User: What is the target, and where does the binder sit?

Reply: The target is FliT, a flagellar protein from Gammaproteobacteria. The site runs along its helices and across a connecting loop, mixing hydrophobic and charged side chains.

User: Here are the sequences.

Target: MDRLRRNQFNKIICLSKEMLDRAGELEWEKVALLEVSRKQLVMRCFSRPTTEHDSEEVAGMIKEILDLNQQVSELGKQSQEQLGTEIHAHNRGRAATSAYLSHTR

Starting minibinder: MSDEEFREKWEKALKLADEEYDRFMEIIKEEDDDDDDDDDDDDDDDDEEEKEEEKDVLVYLKLSQKNTQLLILFLALIEKE

Co-folded model of the target and the binder:
């Protein structure tokens, strides 16, 4: 594998790991910005076809990136479900909380 | 697969990903319009704050899905045969 392409892959993996950290902290705006940067790097890295000699190594690196993508995507789905639940619970919770607080004496 | 066929498929995958990304960015830019489907008579500013956080997650999910599809296409091209 070309040293330039290897460095590009390493940066893509580093960005993917940072995206996982930011997603774990619910900083989705930063995750989206990192994705934009990562996409540009992916486009540059893959602008040239992979040679047959490098194919197994590149495939291994792609599989690692896909695994990280899946982990971040799962956190996003959980956050989206939690936001949907919180919106519904927020509306019901305010009514129930108000009734409860009226009786807490 | 010949080198020329592989390169052509590779470039098509890159072009498709770039076009889908641009289309997605256009959708985000125009997203302030609601559907006229009015099952719900909601008129509150609190909803907008939570809707904004939901948009950030949705933006990432769609971007991540497109990147994942692109990488799967590259992987399939590399592992062909």

How are swaps in the binder judged?

Reply: Each mutant is compared with the running best, initially the starting design. All structures and binding outcomes here are computed, not measured.

User: What does Y60L+L70F+L71F+F74I do?

Reply: Binder Y60 nestles against target M19, W28, V31 and V72, and L70 grazes V42 and M43. L71 meets target F46, I62, I65 and L66, and F74 also meets F46. The combination is predicted to be damaging, with no reliable pose. Reshaping so many hydrophobic contacts may spoil the fit, but no single swap can be blamed.

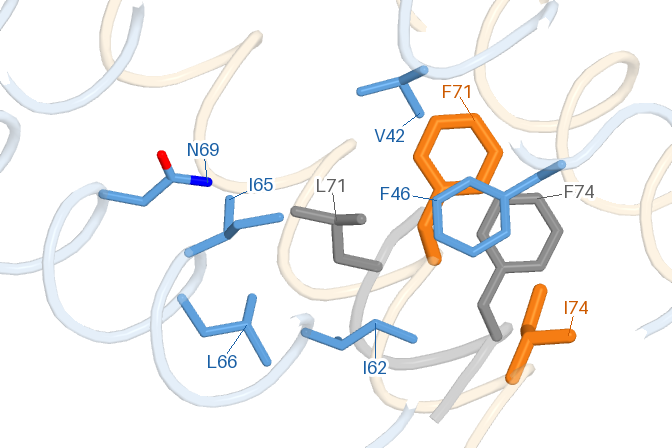
L71F and F74I overlaid on the earlier pose near target F46, I62 and L66, with old side chains gray, new ones orange and target residues blue. Here and below, any dashes link polar atoms that lie close in one sampled model; some don't hold up in repeat predictions, and the text doesn't count them.

User: And N67Y?

Reply: Binder N67 hydrogen-bonds to target E35. This mutant is expected to be a weaker binder. Its placement is uncertain; perhaps tyrosine is too bulky here.

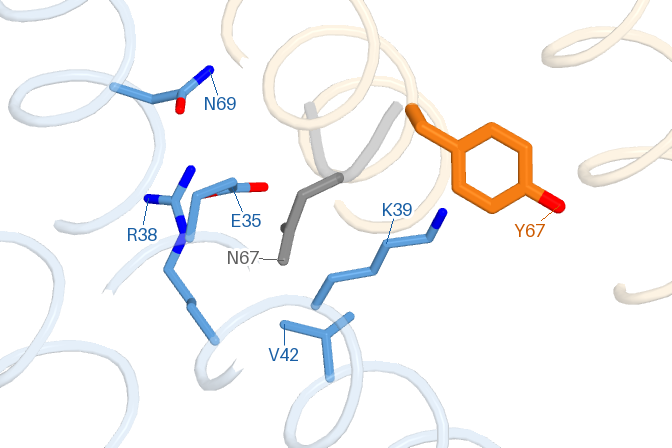
N67Y near target E35, R38 and K39.

User: How about I78Y?

Reply: Binder I78 rests against target T50, S55 and V58. Tyrosine is predicted to be damaging, and no dependable pose emerges. The niche may suit a compact aliphatic group better than a long, polar-tipped ring.

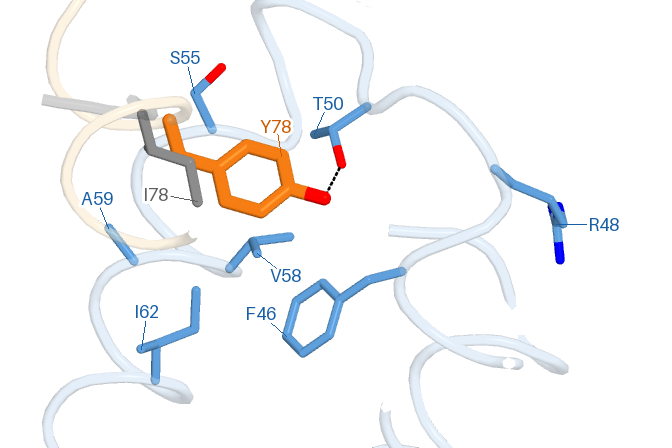
I78Y near target T50, S55 and V58.

User: What about F6L+D46H+I72V+L75T?

Reply: Binder F6 touches target P49, I72 touches L66, and L75 touches A59 and K63; D46 has no lasting partner. A weaker binder is expected, without a trustworthy pose. Shrinking several hydrophobic side chains together could leave gaps.

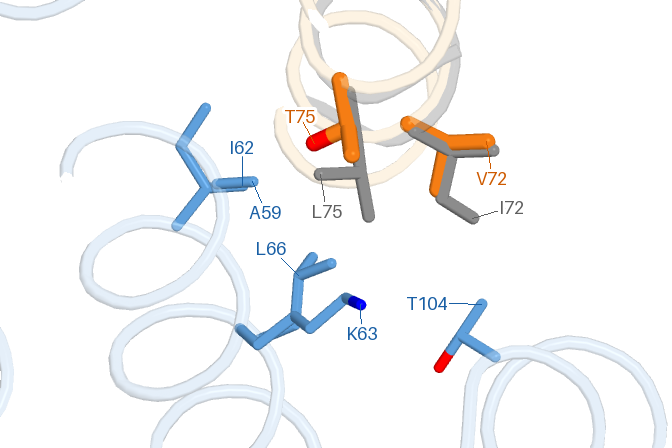
L75T and I72V near target A59, K63 and L66.

User: And E50D+D56S+L58I+F74M?

Reply: Binder E50 lies on target I87, D56 sits near the like-charged E29, L58 brushes Q80, and F74 leans on F46. The set is predicted to be damaging. With the pose unresolved, the cause is unclear, though losing the F74 ring might outweigh any relief from repulsion.

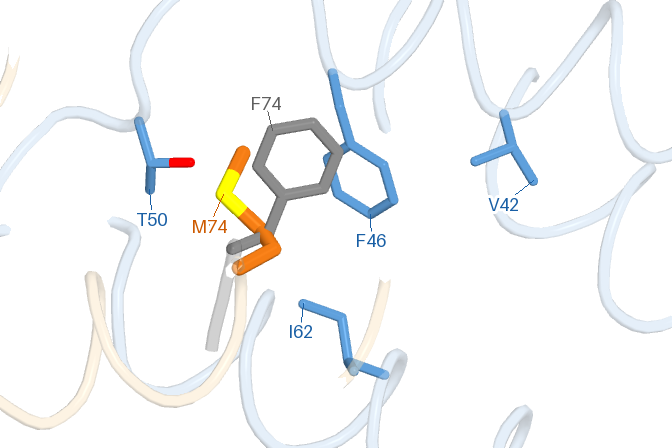
F74M near target V42, F46 and I62.

User: What happens with E81R?

Reply: E81, the binder's terminal residue, has no stable target contact. The swap is predicted to be highly advantageous and gives the new running best. Arginine hydrogen-bonds to the target T50 backbone and lies against T51 and E52. Replacing a negative charge with a long, positive hydrogen-bond donor probably suits this acidic spot. The predicted gain comes despite lost hydrogen bonds from binder A17 to target K39 and binder N67 to target E35.

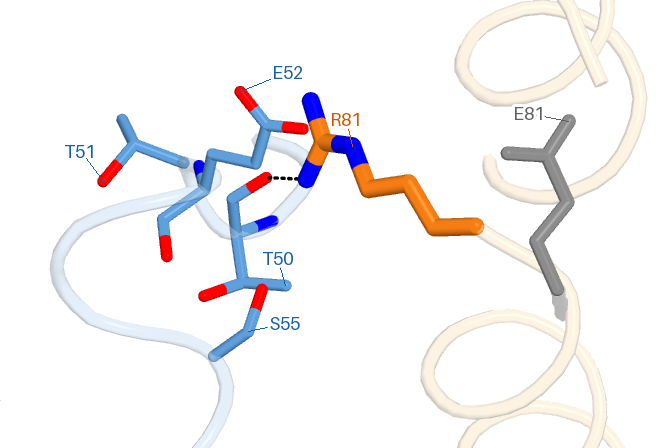
E81R near target T50, T51 and E52.

User: With R81 in place, what about W10H?

Reply: Binder W10 hydrogen-bonds to the target F46 backbone and covers F46, P49 and T50. This mutant is expected to be a much weaker binder. Histidine keeps the hydrogen bond but loses T50, and the salt bridge from binder D18 to target K39 disappears. Tryptophan's broad surface seems to matter beyond its hydrogen bond.

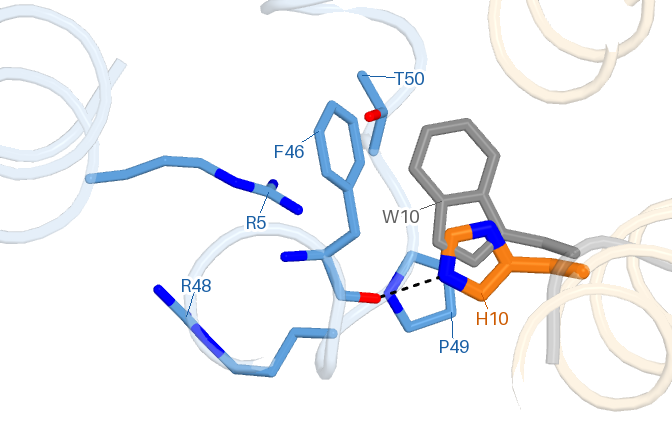
W10H near target F46, P49 and T50.

User: And D47L+Y60F+S64H+N67I?

Reply: Binder D47 has no regular partner, while Y60 touches target M19, W28, V31, E35 and V72. S64 skims target E35 and N69, and N67 now hydrogen-bonds to N69. Together the swaps are predicted to be advantageous, and all enter the running best.

L47 reaches target I87 and H90, and F60 keeps the tyrosine's partners. H64 hydrogen-bonds to the target N69 backbone and touches V72 and S73, while I67 lies along K39. Added packing probably helps, though the credit cannot be divided.

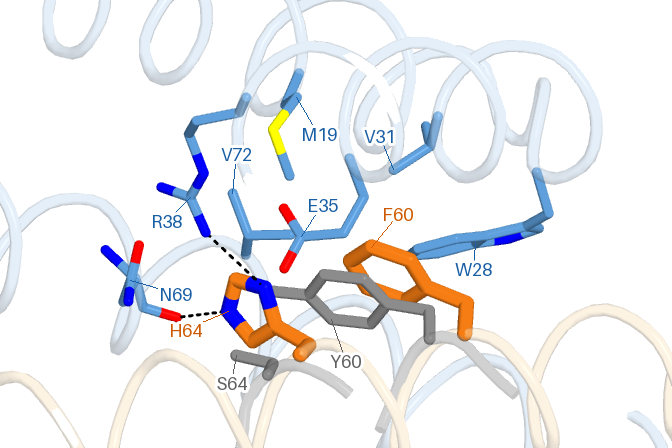
Y60F and S64H near target W28, E35, N69 and V72.

User: What does W10H+H64L+F74L+R81Q do?

Reply: Binder W10, H64 and R81 hydrogen-bond to the target backbone at F46, N69 and T50 respectively, and F74 touches F46. A weaker binder is expected. Those hydrogen bonds all vanish, plausibly explaining the decline, although L74 still meets target F46. The contacts don't explain why the drop is milder than for W10H alone in the earlier design.

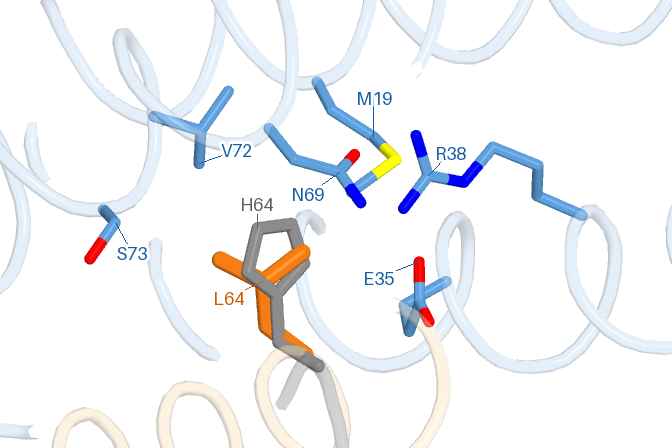
H64L near target N69, V72 and S73.

User: How about D22Q+L47K+L75I+R81T?

Reply: Binder D22 forms a salt bridge with target K39, L47 touches I87 and H90, L75 touches A59 and K63, and R81 holds T50 and E52. The prediction is that these swaps are severely damaging. Q22, K47 and T81 find no steady partners, while I75 trades target A59 for I62. Letting go at several separate places probably adds up.

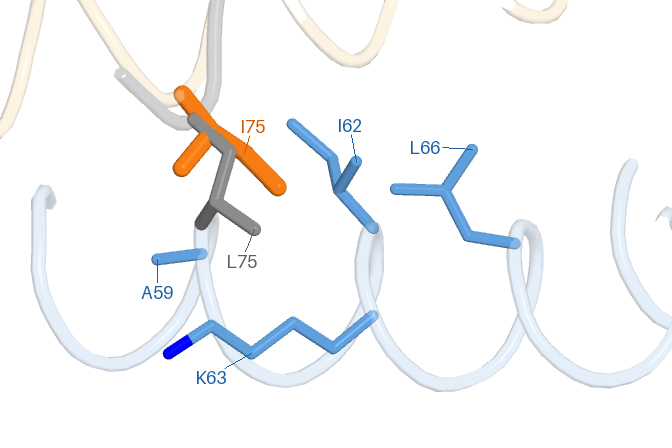
L75I near target A59, I62 and K63.

User: And D42L+D43E+L61E+L71P?

Reply: In the binder's loop, D42 grazes target R94 and D43 has no settled contact. Binder L61 covers target G76, and L71 meets F46, I65 and L66. This mutant is expected to bind far more weakly, and has no reliable pose. Proline may disrupt the binder's second helix, and glutamate may bury a charge, but neither is tested alone.

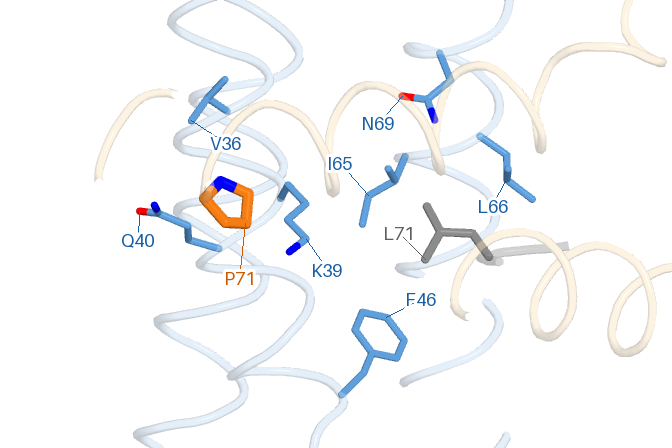
L71P overlaid on the earlier pose near target F46, I65 and L66.

User: What about I67E?

Reply: Binder I67 lies along target K39. Glutamate is predicted to be damaging. It still touches K39 but brings its charge close to target E35, so repulsion likely outweighs any attraction to the lysine.

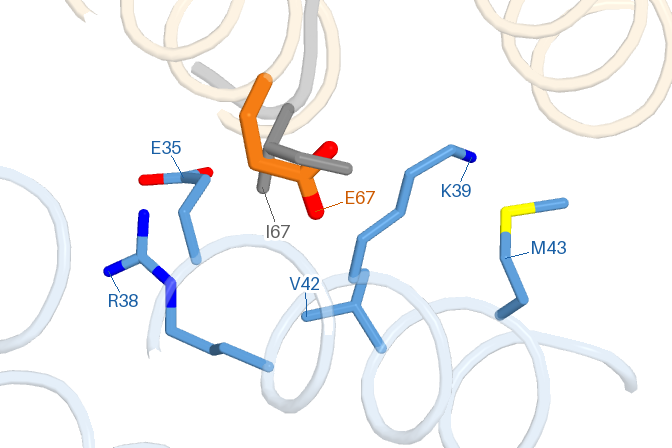
I67E near target E35, R38 and K39.

User: And D18E+E54R+I67L+I78L?

Reply: Binder D18 pairs with target K39 and touches M43, E54 lies on L83 and I87, and I67 meets K39. I78 sits among target T50, S55, V58 and A59. The set is predicted to be tolerated, with little change, so the running best stays.

E18 keeps the salt bridge, R54 adds target G84, L67 adds R38 and V42, and L78 keeps the same neighbors. Largely preserved chemistry probably explains this, although opposing effects could cancel.

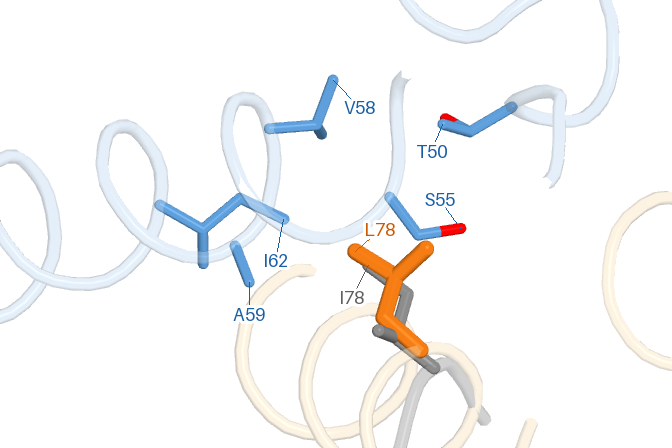
I78L near target T50, S55, V58 and A59.

User: What happens with L61F+I67F+I72L+R81Q?

Reply: Binder L61 touches target G76, I67 touches K39, I72 touches L66, and R81 holds T50 and E52. A much weaker binder is expected. Both phenylalanines reach more target residues and L72 keeps L66, but Q81 loses the T50 hydrogen bond. That loss may contribute, as may crowding by the rings. More contacts need not mean a better fit.

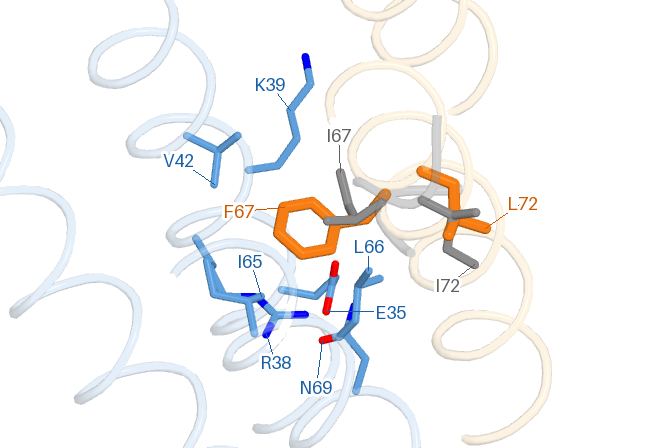
I67F and I72L near target E35, K39, L66 and N69.

User: How about W10A?

Reply: Binder W10 spans target F46, R48, P49 and T50, with its hydrogen bond to the F46 backbone. Alanine is predicted to be severely damaging. It makes no lasting contact, and binder F6 also loses target P49 and T50, suggesting that tryptophan anchors this end of the interface.

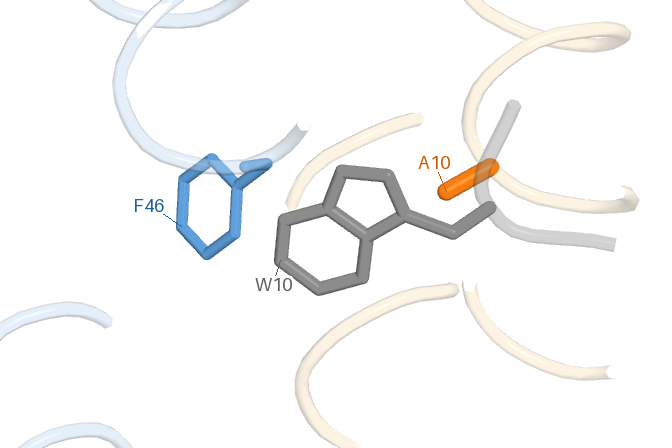
W10A near target F46, with the old binder overlaid on the new pose.

User: And F6W+R7Q+L47R+R81K?

Reply: Binder F6 and R7 rest on target P49, with F6 also on T50. L47 meets target I87 and H90, and R81 holds T50 and E52. This mutant is expected to be a far weaker binder. W6 and Q7 keep their partners, but R47 disengages and K81 only brushes target E52. Positive charge alone may not replace arginine's hydrogen bonding at 81, though the loss at 47 could matter too.

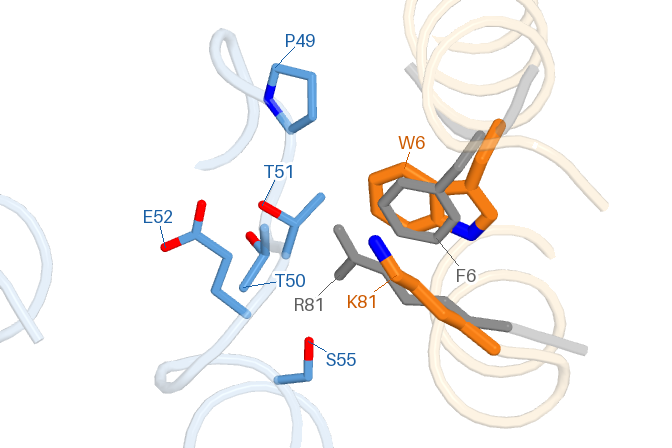
R81K and F6W near target P49, T50 and E52.

User: What does D42E do?

Reply: Binder D42 only skims target R94. The swap is predicted to be tolerated, with no clear gain, and is not kept. E42 has no steady contact, so exchanging acids in this loop apparently changes little.

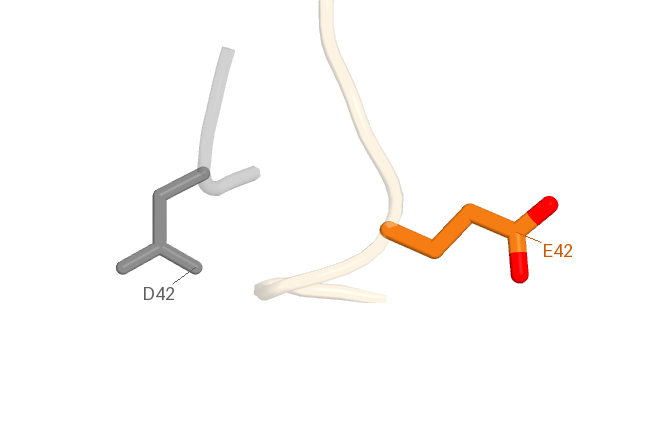
D42E with the old binder overlaid on the new pose and no target residue close enough to draw.

User: And I72M?

Reply: Binder I72 leans on target L66. Predicted binding is about unchanged, and the running best stays. Methionine touches the same leucine, so either hydrophobic shape seems to serve.

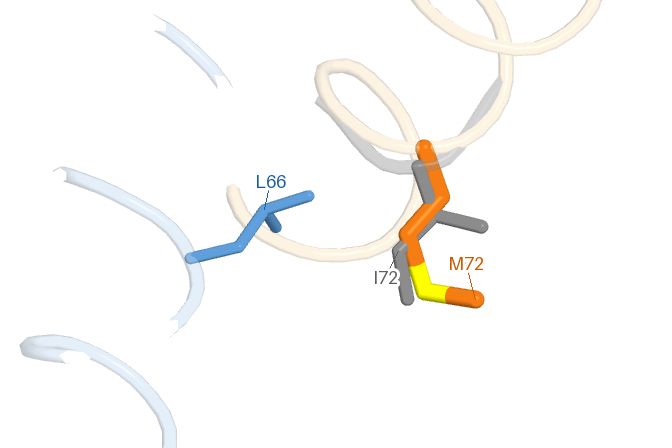
I72M beside target L66.

User: What about E50L?

Reply: Binder E50 lies on target I87, near the like-charged E86. This mutant is expected to be a stronger binder and becomes the running best. Leucine packs against both residues, and binder E54 gains a hydrogen bond to target Q80. Removing repulsion while adding hydrophobic surface is the likely benefit.

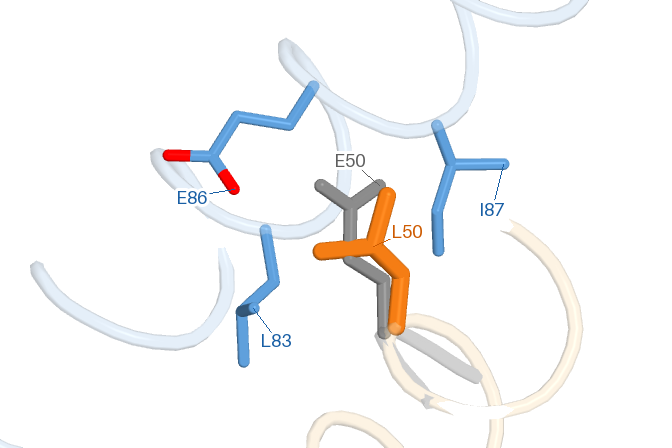
E50L near target L83, E86 and I87.

User: Which design comes out best overall?

Reply: The one carrying D47L+E50L+Y60F+S64H+N67I+E81R. It has a confidently modelled interface and is expected to be a much stronger binder than the start.

Final sequence: MSDEEFREKWEKALKLADEEYDRFMEIIKEEDDDDDDDDDDDDDDDLEELKEEEKDVLVFLKLHQKITQLLILFLALIEKR

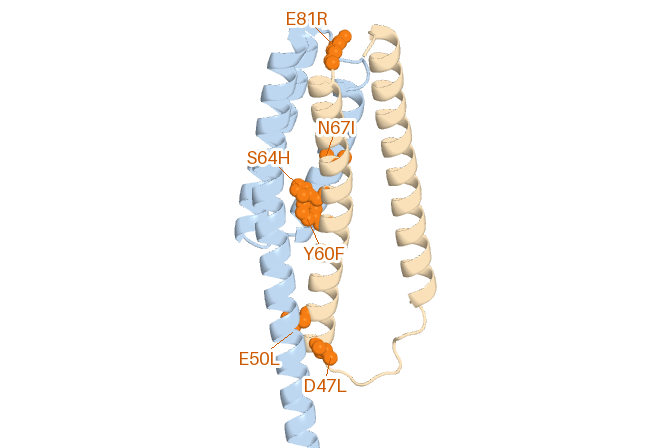
The whole final complex, with the target pale blue, the binder pale orange and side chains that differ from the start as orange spheres.

User: So what does this target want from a binder?

Reply: The predictions favor a firm hold on the target stretch from F46 to E52. Binder W10 supplies a broad ring and a hydrogen bond to the target backbone, and R81 supplies another such bond beside an acidic residue. Single swaps support both choices, as they do leucine over glutamate at binder 50, facing target E86 and I87.

Other preferences rest more on contacts and combined swaps. Along the binder's second helix, the models favor leucine at 47 against target I87 and H90, an aromatic ring at 60 against W28, and histidine at 64 by N69. Medium aliphatic side chains suit binder 67 and 78, while L71, F74 and L75 cover the target's hydrophobic face from F46 to L66. An acid at binder 18 pairs with target K39, and positions 42 and 72 accept the conservative swaps tried.

The predictions argue against shrinking binder W10, placing acids at 50 or 67 beside target glutamates, or putting tyrosine at 67 or 78. Replacing R81, charging position 47 or putting proline in the second helix also looks risky, though that evidence comes from combined swaps.